Client: How does a binder grip a site where a small nonpolar patch and exposed backbone lie among long, charged side chains? My target is a YlxR domain-containing protein from Bacillota, and my binder is a nanobody.

Target sequence: MRKIPQRTCIVCGEKIDKKNLIRVVKNKEGEVFYDPTGKANGRGAYLCGSDECTEAILKKNALNRAFKMEIDEAVKLKIMDDVKNAKK

Starting nanobody: EVQLVESGGGLVKPGGSLRLSCAASGFTVGDYWLAWFRQAPGKEREFVSKIMLGDRTEYADSVKGRFTISRDNAKNSLYLQMNSLRAEDTAVYYCARVDIYNGEEEFIWGQGTLVTVSS

Predicted complex (target, then binder):
Amino acid sequence: MRKIPQRTCIVCGEKIDKKNLIRVVKNKEGEVFYDPTGKANGRGAYLCGSDECTEAILKKNALNRAFKMEIDEAVKLKIMDDVKNAKK
Amino acid sequence: EVQLVESGGGLVKPGGSLRLSCAASGFTVGDYWLAWFRQAPGKEREFVSKIMLGDRTEYADSVKGRFTISRDNAKNSLYLQMNSLRAEDTAVYYCARVDIYNGEEEFIWGQGTLVTVSS
Repeated sequence: MRKIPQRTCIVCGEKIDKKNLIRVVKNKEGEVFYDPTGKANGRGAYLCGSDECTEAILKKNALNRAFKMEIDEAVKLKIMDDVKNAKK
Repeated sequence: EVQLVESGGGLVKPGGSLRLSCAASGFTVGDYWLAWFRQAPGKEREFVSKIMLGDRTEYADSVKGRFTISRDNAKNSLYLQMNSLRAEDTAVYYCARVDIYNGEEEFIWGQGTLVTVSS
């Protein structure tokens, strides 16, 4: 028996099946990137994919808080673009 | 060191009001999600309310319209205004900082403050 685990969106707080969430990962090297596979090694931060939650990556530093680190704006913009393109 | 200290609990009659406070130290309340939980005797600790980024709030159905969560960043404090109190609201109320780690909520708890609603 296998249930899909749920994860909490770091912005809106909704608990959603993990497979329906967008995963951003921080690996051991401190690199932060969008993980479309769900399998990249590292610590995950999950987003529901709404426009409001995606914009919080830049406008509210949602990933900085989730990973407790400073993240370059260019990295955040890259992640936002990747997430938005994945929704198309 | 991260600490949360609740106050404002006490004995109140049904229909009355109380305002709980939670003083935080070791972190800035505006940077984190914060929550109130409660635990009645013989029951599991249950969610009451949380406040998230941008002051987005969420309430348990049993307290909607009666309780209001808020924070004051200048005083580094979290509050719970409880109105129209009922006997069922009797519990120890806990303030918590909510961390999201690897997609799951983790809590740093205060010590609790007792609220008794009784005639």

Consultant: It has to reconcile shape, hydrogen bonding and charge. Every structure here is predicted, and every verdict on binding is computed from those structures, not measured. Numbering is sequential along each chain, with no antibody scheme.

Client: Take D31E with G103L. The binder's Asp31, in CDR1, hydrogen-bonds through its backbone to target Arg65, while Gly103, in CDR3, pairs backbones with target Thr8.

Consultant: This mutant is less likely to bind, by the model. It has no reliable placement on the target. Leucine may crowd the close approach that glycine allows, but the two replacements cannot be separated.

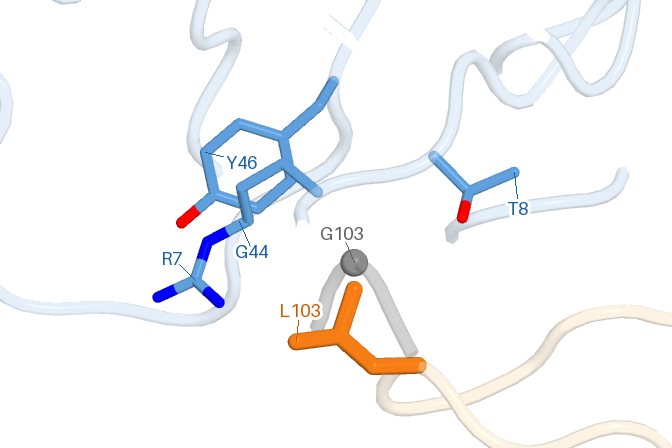
G103L near target Arg7, Thr8, Gly44 and Tyr46, with the old side chain gray, the new one orange and target residues blue. In every panel, a dashed line is a polar contact in that particular model; some don't hold up in repeat predictions, and the text doesn't count them.

Client: What about M52F in CDR2? The methionine only grazes target Cys12 and Gly13.

Consultant: It is predicted to be harmless, with no real gain, so it is not kept. Phenylalanine rests against both residues, and the binder shifts to form hydrogen bonds with the backbone of target Ile10 and Val11. Lost packing on target Arg43 and Arg65 may offset that.

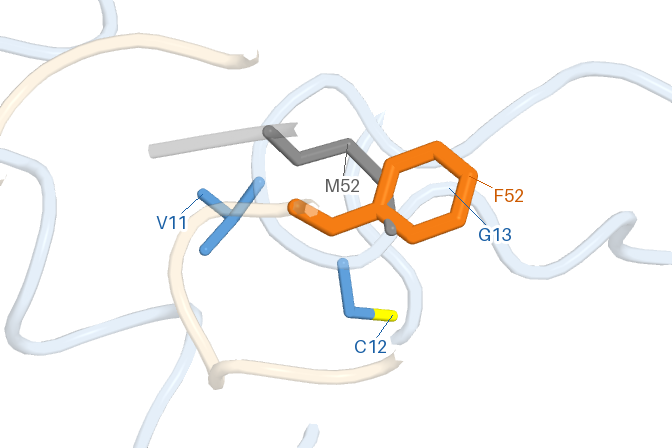
M52F beside target Val11, Cys12 and Gly13.

Client: And Y101F with E105D? In CDR3, Tyr101 lies against target Arg43, and Glu105 forms a salt bridge with target Lys15.

Consultant: The pair is predicted to be harmful, and no dependable complex emerges. The shorter acid may reach the lysine poorly, or the tyrosine hydroxyl may matter.

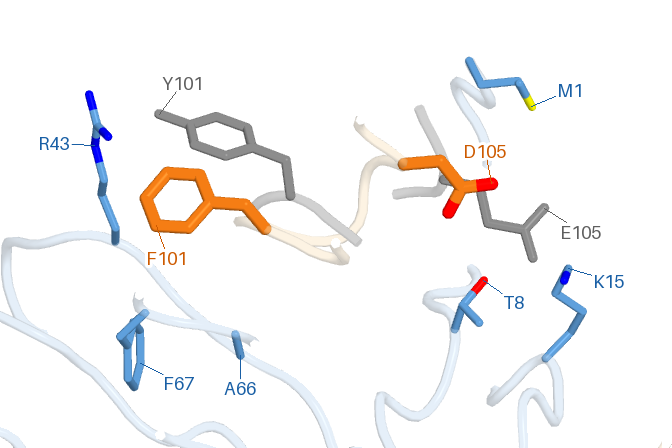
Y101F and E105D with target residues including Lys15, Arg43 and Phe67.

Client: Consider L53Q, N102D and G103R. The binder's Leu53 touches target Arg65, its Asn102 hydrogen-bonds to target Arg7 and Gly44, and its Gly103 pairs with target Thr8.

Consultant: By the model, this mutant is much less likely to bind, and its position is uncertain. Arginine may be too bulky and positive beside the target's own arginines, though any of the three could be responsible.

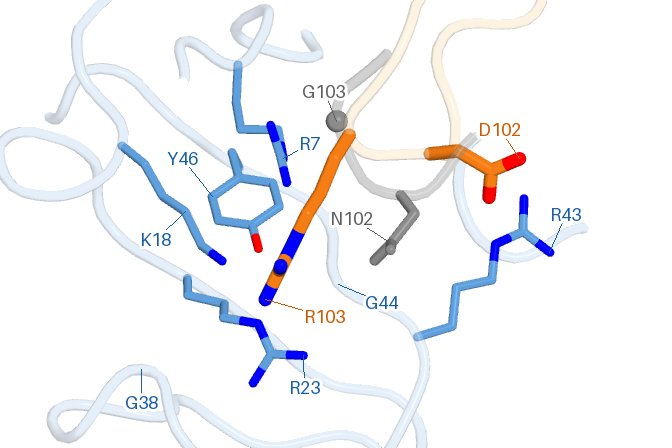
N102D and G103R laid onto the earlier pose, near target Arg7, Arg43 and Gly44.

Client: How about D31F, I100L and N102G? The aspartate bonds to target Arg65, the isoleucine rests on target Thr8 and Ile10, and the asparagine bonds to target Arg7 and Gly44.

Consultant: Together they are predicted to be very harmful. There is no trustworthy arrangement to inspect. Glycine could loosen CDR3, but that is conjecture.

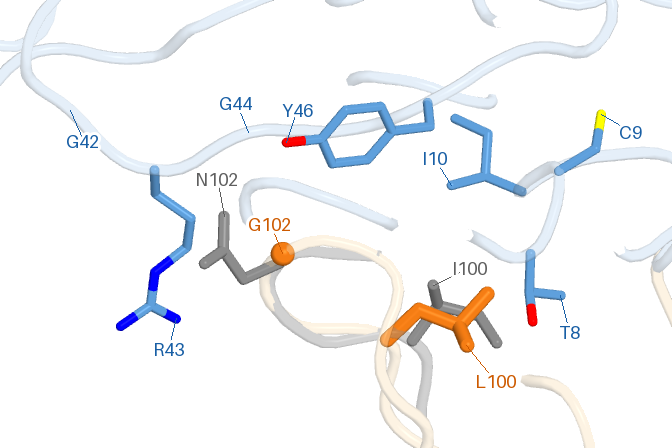
N102G and I100L near target Thr8, Ile10, Arg43 and Gly44.

Client: And I100L alone, at that contact with target Thr8 and Ile10?

Consultant: It is predicted to be harmful, so the starting design remains the running best. The binder finds no convincing seat. Leucine only moves a branch of the side chain, which suggests that this arrangement is sensitive to shape.

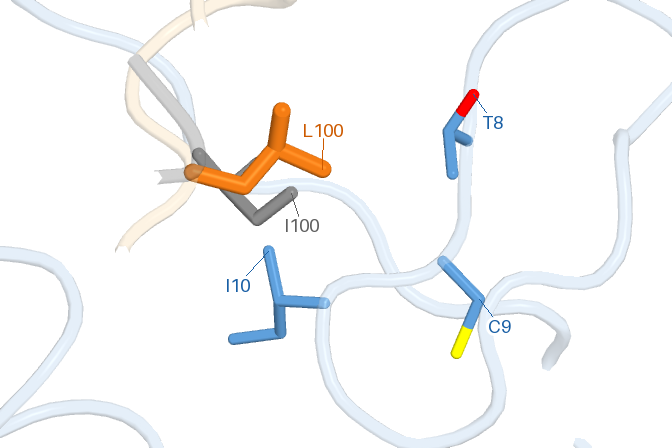
I100L beside target Thr8, Cys9 and Ile10.

Client: What of G30D, G54N and D99N? The binder's Gly30 has no steady partner, its Gly54 brushes target Lys60, and its Asp99 forms a salt bridge with target Lys68.

Consultant: This mutant is much more likely to bind, by the model, and becomes the running best. Asp30 forms a salt bridge with target Lys60, Asn54 lies against target Val11, Cys12 and Glu52, and Asn99 hydrogen-bonds to the backbone of target Arg65. The binder shifts, bonding its Trp33 and Leu53 to the backbone of target Ile10 and Val11, and its Arg97 no longer sits near the like charge of target Lys68. Better charge pairing and backbone recognition probably contribute, but no single replacement can take the credit.

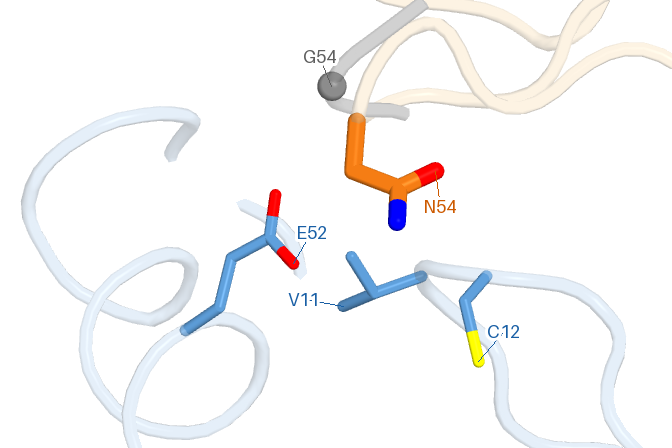
G54N near target Val11, Cys12 and Glu52, with the old binder laid onto the new pose.

Client: From there, take R56D, I100L and Y101K. The arginine now bonds to the backbone of target Cys12, the isoleucine touches target Ile10, and the tyrosine lies along target Lys68.

Consultant: The set is predicted to be strongly harmful, with no reliable geometry. Lysine may repel target Lys68, and aspartate cannot donate a hydrogen bond as arginine does.

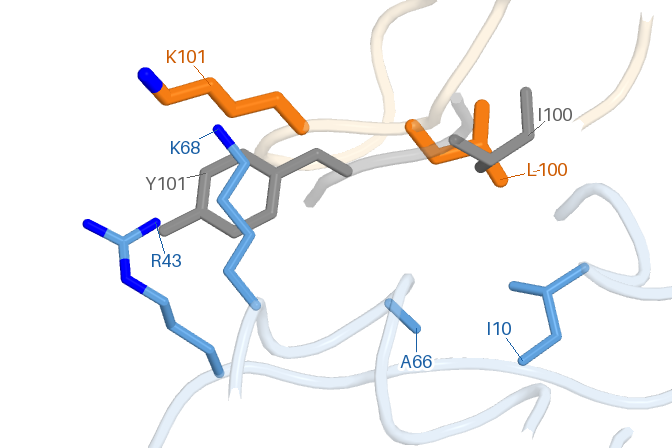
I100L and Y101K laid onto the earlier pose, near target Ile10, Arg43, Ala66 and Lys68.

Client: What about M52L, N54L and Y101F? The methionine contacts target Cys12, the asparagine target Val11, Cys12 and Glu52, and the tyrosine target Lys68.

Consultant: By the model, this one is less likely to bind. The binder's Leu52 and Phe101 keep those partners, its Leu54 trades target Cys12 for Lys60, and its Leu53 leaves target Ala62. A nonpolar residue at 54 may suit the charged neighbors poorly, though the contacts do not settle the cause.

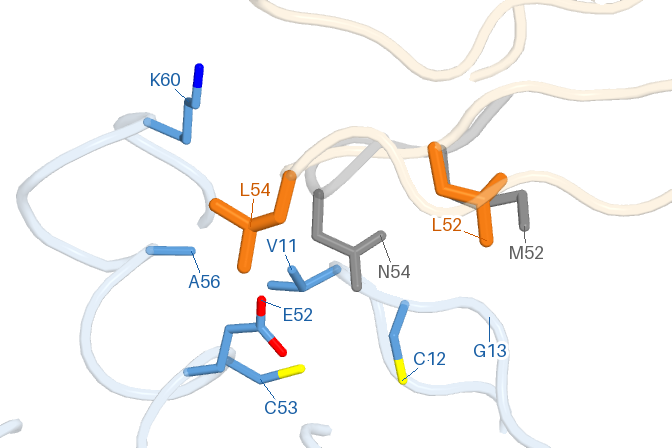
N54L and M52L near target Val11, Cys12, Glu52 and Lys60.

Client: And W33I? This CDR1 tryptophan covers target Thr8, Ile10 and Gly13 and hydrogen-bonds to the Ile10 backbone.

Consultant: That replacement is predicted to be very harmful. Isoleucine scarcely reaches target Ile10. The likely cost is losing both the broad indole surface and its NH donor, which a small aliphatic side chain cannot supply.

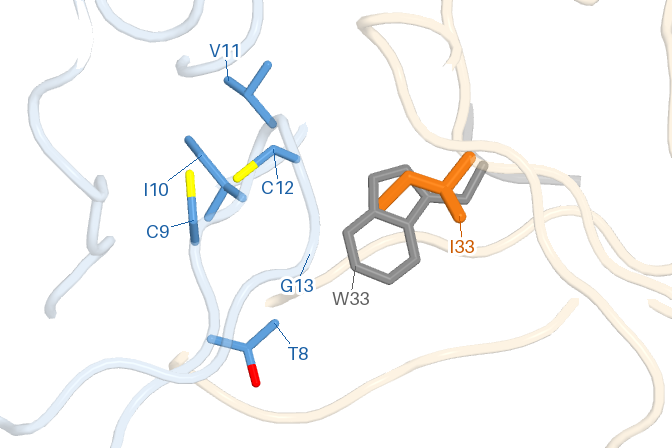
W33I beside the target stretch from Thr8 to Gly13.

Client: Consider N99F with Y101L. The asparagine leans on target Arg65 and bonds to its backbone, while the tyrosine meets target Lys68.

Consultant: The model makes this mutant far less likely to bind and cannot place it with confidence. Phenylalanine lacks the amide's hydrogen bonding, and leucine offers the lysine no flat ring. Either loss could matter.

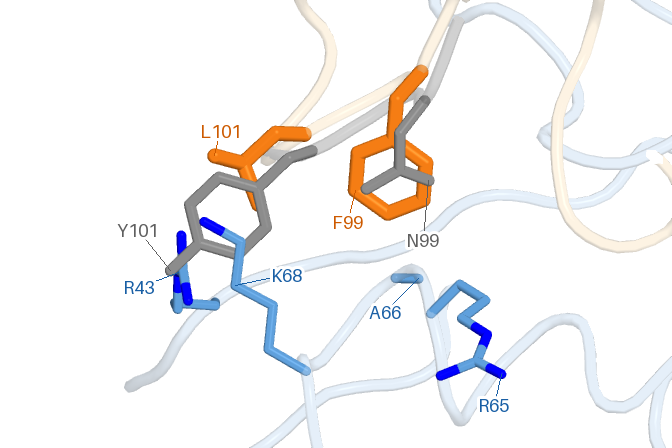
Y101L and N99F near target Arg43, Arg65, Ala66 and Lys68.

Client: What does N102Y do? In the running best, the asparagine only skims target Arg43 and Gly44.

Consultant: It is predicted to be harmless but no improvement, so asparagine stays. Tyrosine settles against target Arg43 and Phe67, and the binder's Arg56 gains a salt bridge with target Glu14. Meanwhile CDR2 loses some packing on target Ala62 and Val11, so the changes may cancel.

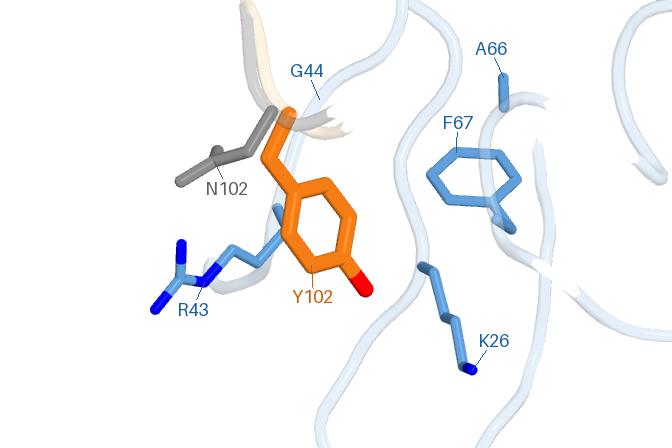
N102Y near target Arg43, Gly44 and Phe67.

Client: How about D31F with M52F? The aspartate now rests against target Arg65, and the methionine against target Cys12.

Consultant: The pair is predicted to be helpful, and both enter the running best. Phe31 lies against target Lys60 and bonds through its backbone to target Arg65, while Phe52 covers target Cys12 and Gly13. The binder's Arg56 pairs with target Glu14, although some packing is lost, including that of its Ile100 on target Ile10. The rings plausibly suit the lysine's hydrocarbon stem and the open surface at glycine. M52F alone made no difference in the starting design, so the gain may depend on Phe31 or on the altered pose.

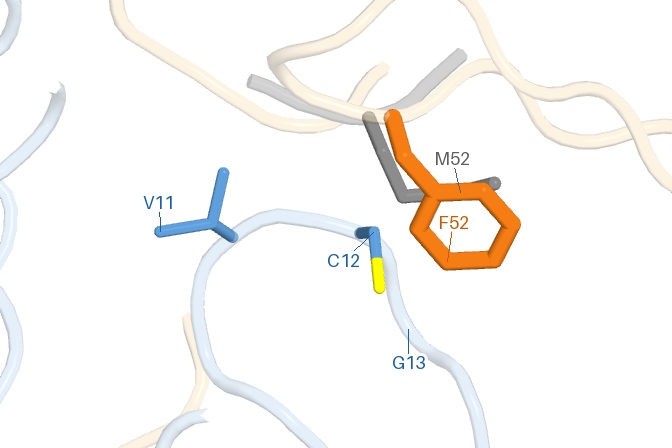
M52F with target Val11, Cys12 and Gly13.

Client: And L53W? This CDR2 leucine sits against target Val11, and their backbones share a hydrogen bond.

Consultant: The mutant is much less likely to bind, by the model. Tryptophan still bonds to target Val11 and reaches target Glu52, but the pairing between backbones is gone. The binder's Asn54, Asn99 and Asn102 also lose interactions, suggesting that the large ring disturbs the wider fit.

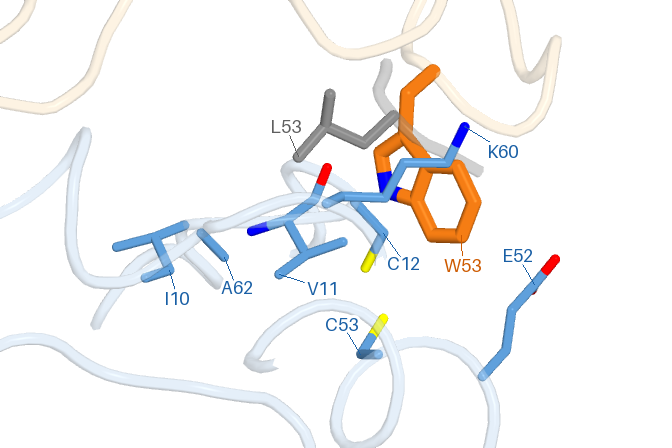
L53W near target Val11, Glu52, Lys60 and Ala62.

Client: What of L53I, I100R and N102G? The leucine pairs with target Val11, the isoleucine now just brushes target Arg65 and Ala66, and the asparagine hydrogen-bonds to target Arg43.

Consultant: These are predicted to be very harmful together, leaving no credible complex. Arginine brings positive charge near target Arg65, glycine removes a bonding side chain, and isoleucine's branching could hinder backbone pairing. Their shares are unknown.

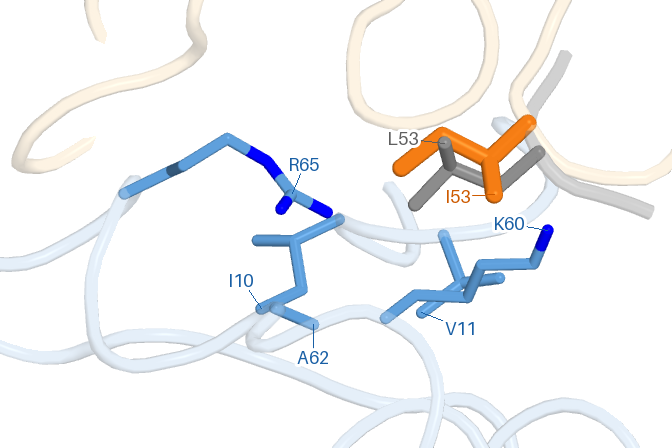
L53I near target Ile10, Val11, Ala62 and Arg65.

Client: Take F52H, where the phenyl ring covers target Cys12 and Gly13.

Consultant: By the model, the mutant is far less likely to bind. Histidine keeps only target Cys12, and the binder's Arg56 stops packing against target Glu14. A smaller, more polar ring probably covers this patch poorly.

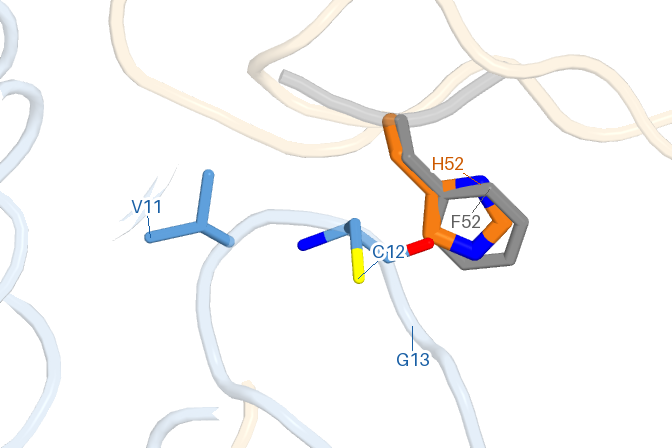
F52H beside target Val11, Cys12 and Gly13.

Client: And I100L in the present running best, where the isoleucine hardly reaches target Arg65 and Ala66?

Consultant: Here it is predicted to be helpful, and it is kept. Leucine settles onto target Thr8 and Ile10. The same replacement was predicted to harm the starting design, where isoleucine already made those contacts. With the binder seated differently, leucine's shape seems to recover packing that had been lost.

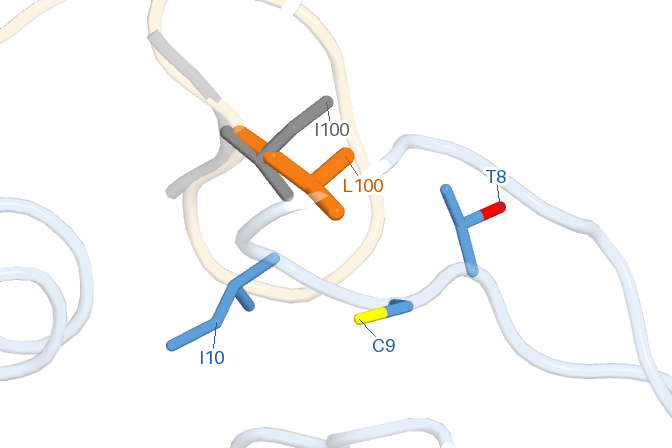
I100L with target Thr8, Cys9 and Ile10.

Client: Which design is best overall?

Consultant: That one, carrying G30D, D31F, M52F, G54N, D99N and I100L. By the model it is far more likely to bind than the start, and its interface is predicted with confidence.

Final nanobody: EVQLVESGGGLVKPGGSLRLSCAASGFTVDFYWLAWFRQAPGKEREFVSKIFLNDRTEYADSVKGRFTISRDNAKNSLYLQMNSLRAEDTAVYYCARVNLYNGEEEFIWGQGTLVTVSS

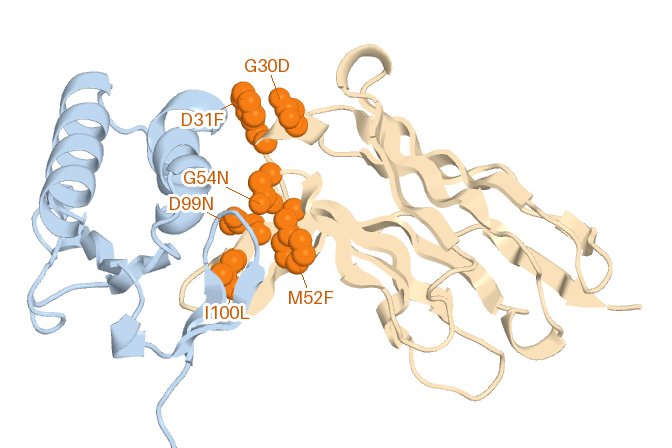
The whole final complex, with the target pale blue, the binder pale orange and side chains that differ from the start as orange spheres.

Client: So what does this target want from a binder?

Consultant: The predictions favor covering the target stretch from Thr8 to Gly13 while hydrogen-bonding to its backbone. On the binder, that means tryptophan at 33, a nonpolar ring at 52, leucine at 53 with its backbone paired, and an aliphatic residue at 100 shaped for the pose, here leucine.

Around that center, they favor Asp30 and Phe31 against target Lys60, Arg56 against target Glu14, and Tyr101 along target Ala66 to Lys68. Asparagines at binder positions 54, 99 and 102 meet target Glu52, Arg65 and Arg43 respectively, with tyrosine also tolerated at 102. Most of these outer preferences come from combined replacements, so they are less certain.

The predictions argue most directly against a small aliphatic residue at 33, histidine at 52 and a bulky ring at 53. More tentatively, they disfavor adding positive charge to CDR3, which faces the target's arginines and lysines, or putting a large side chain in place of the binder's Gly103.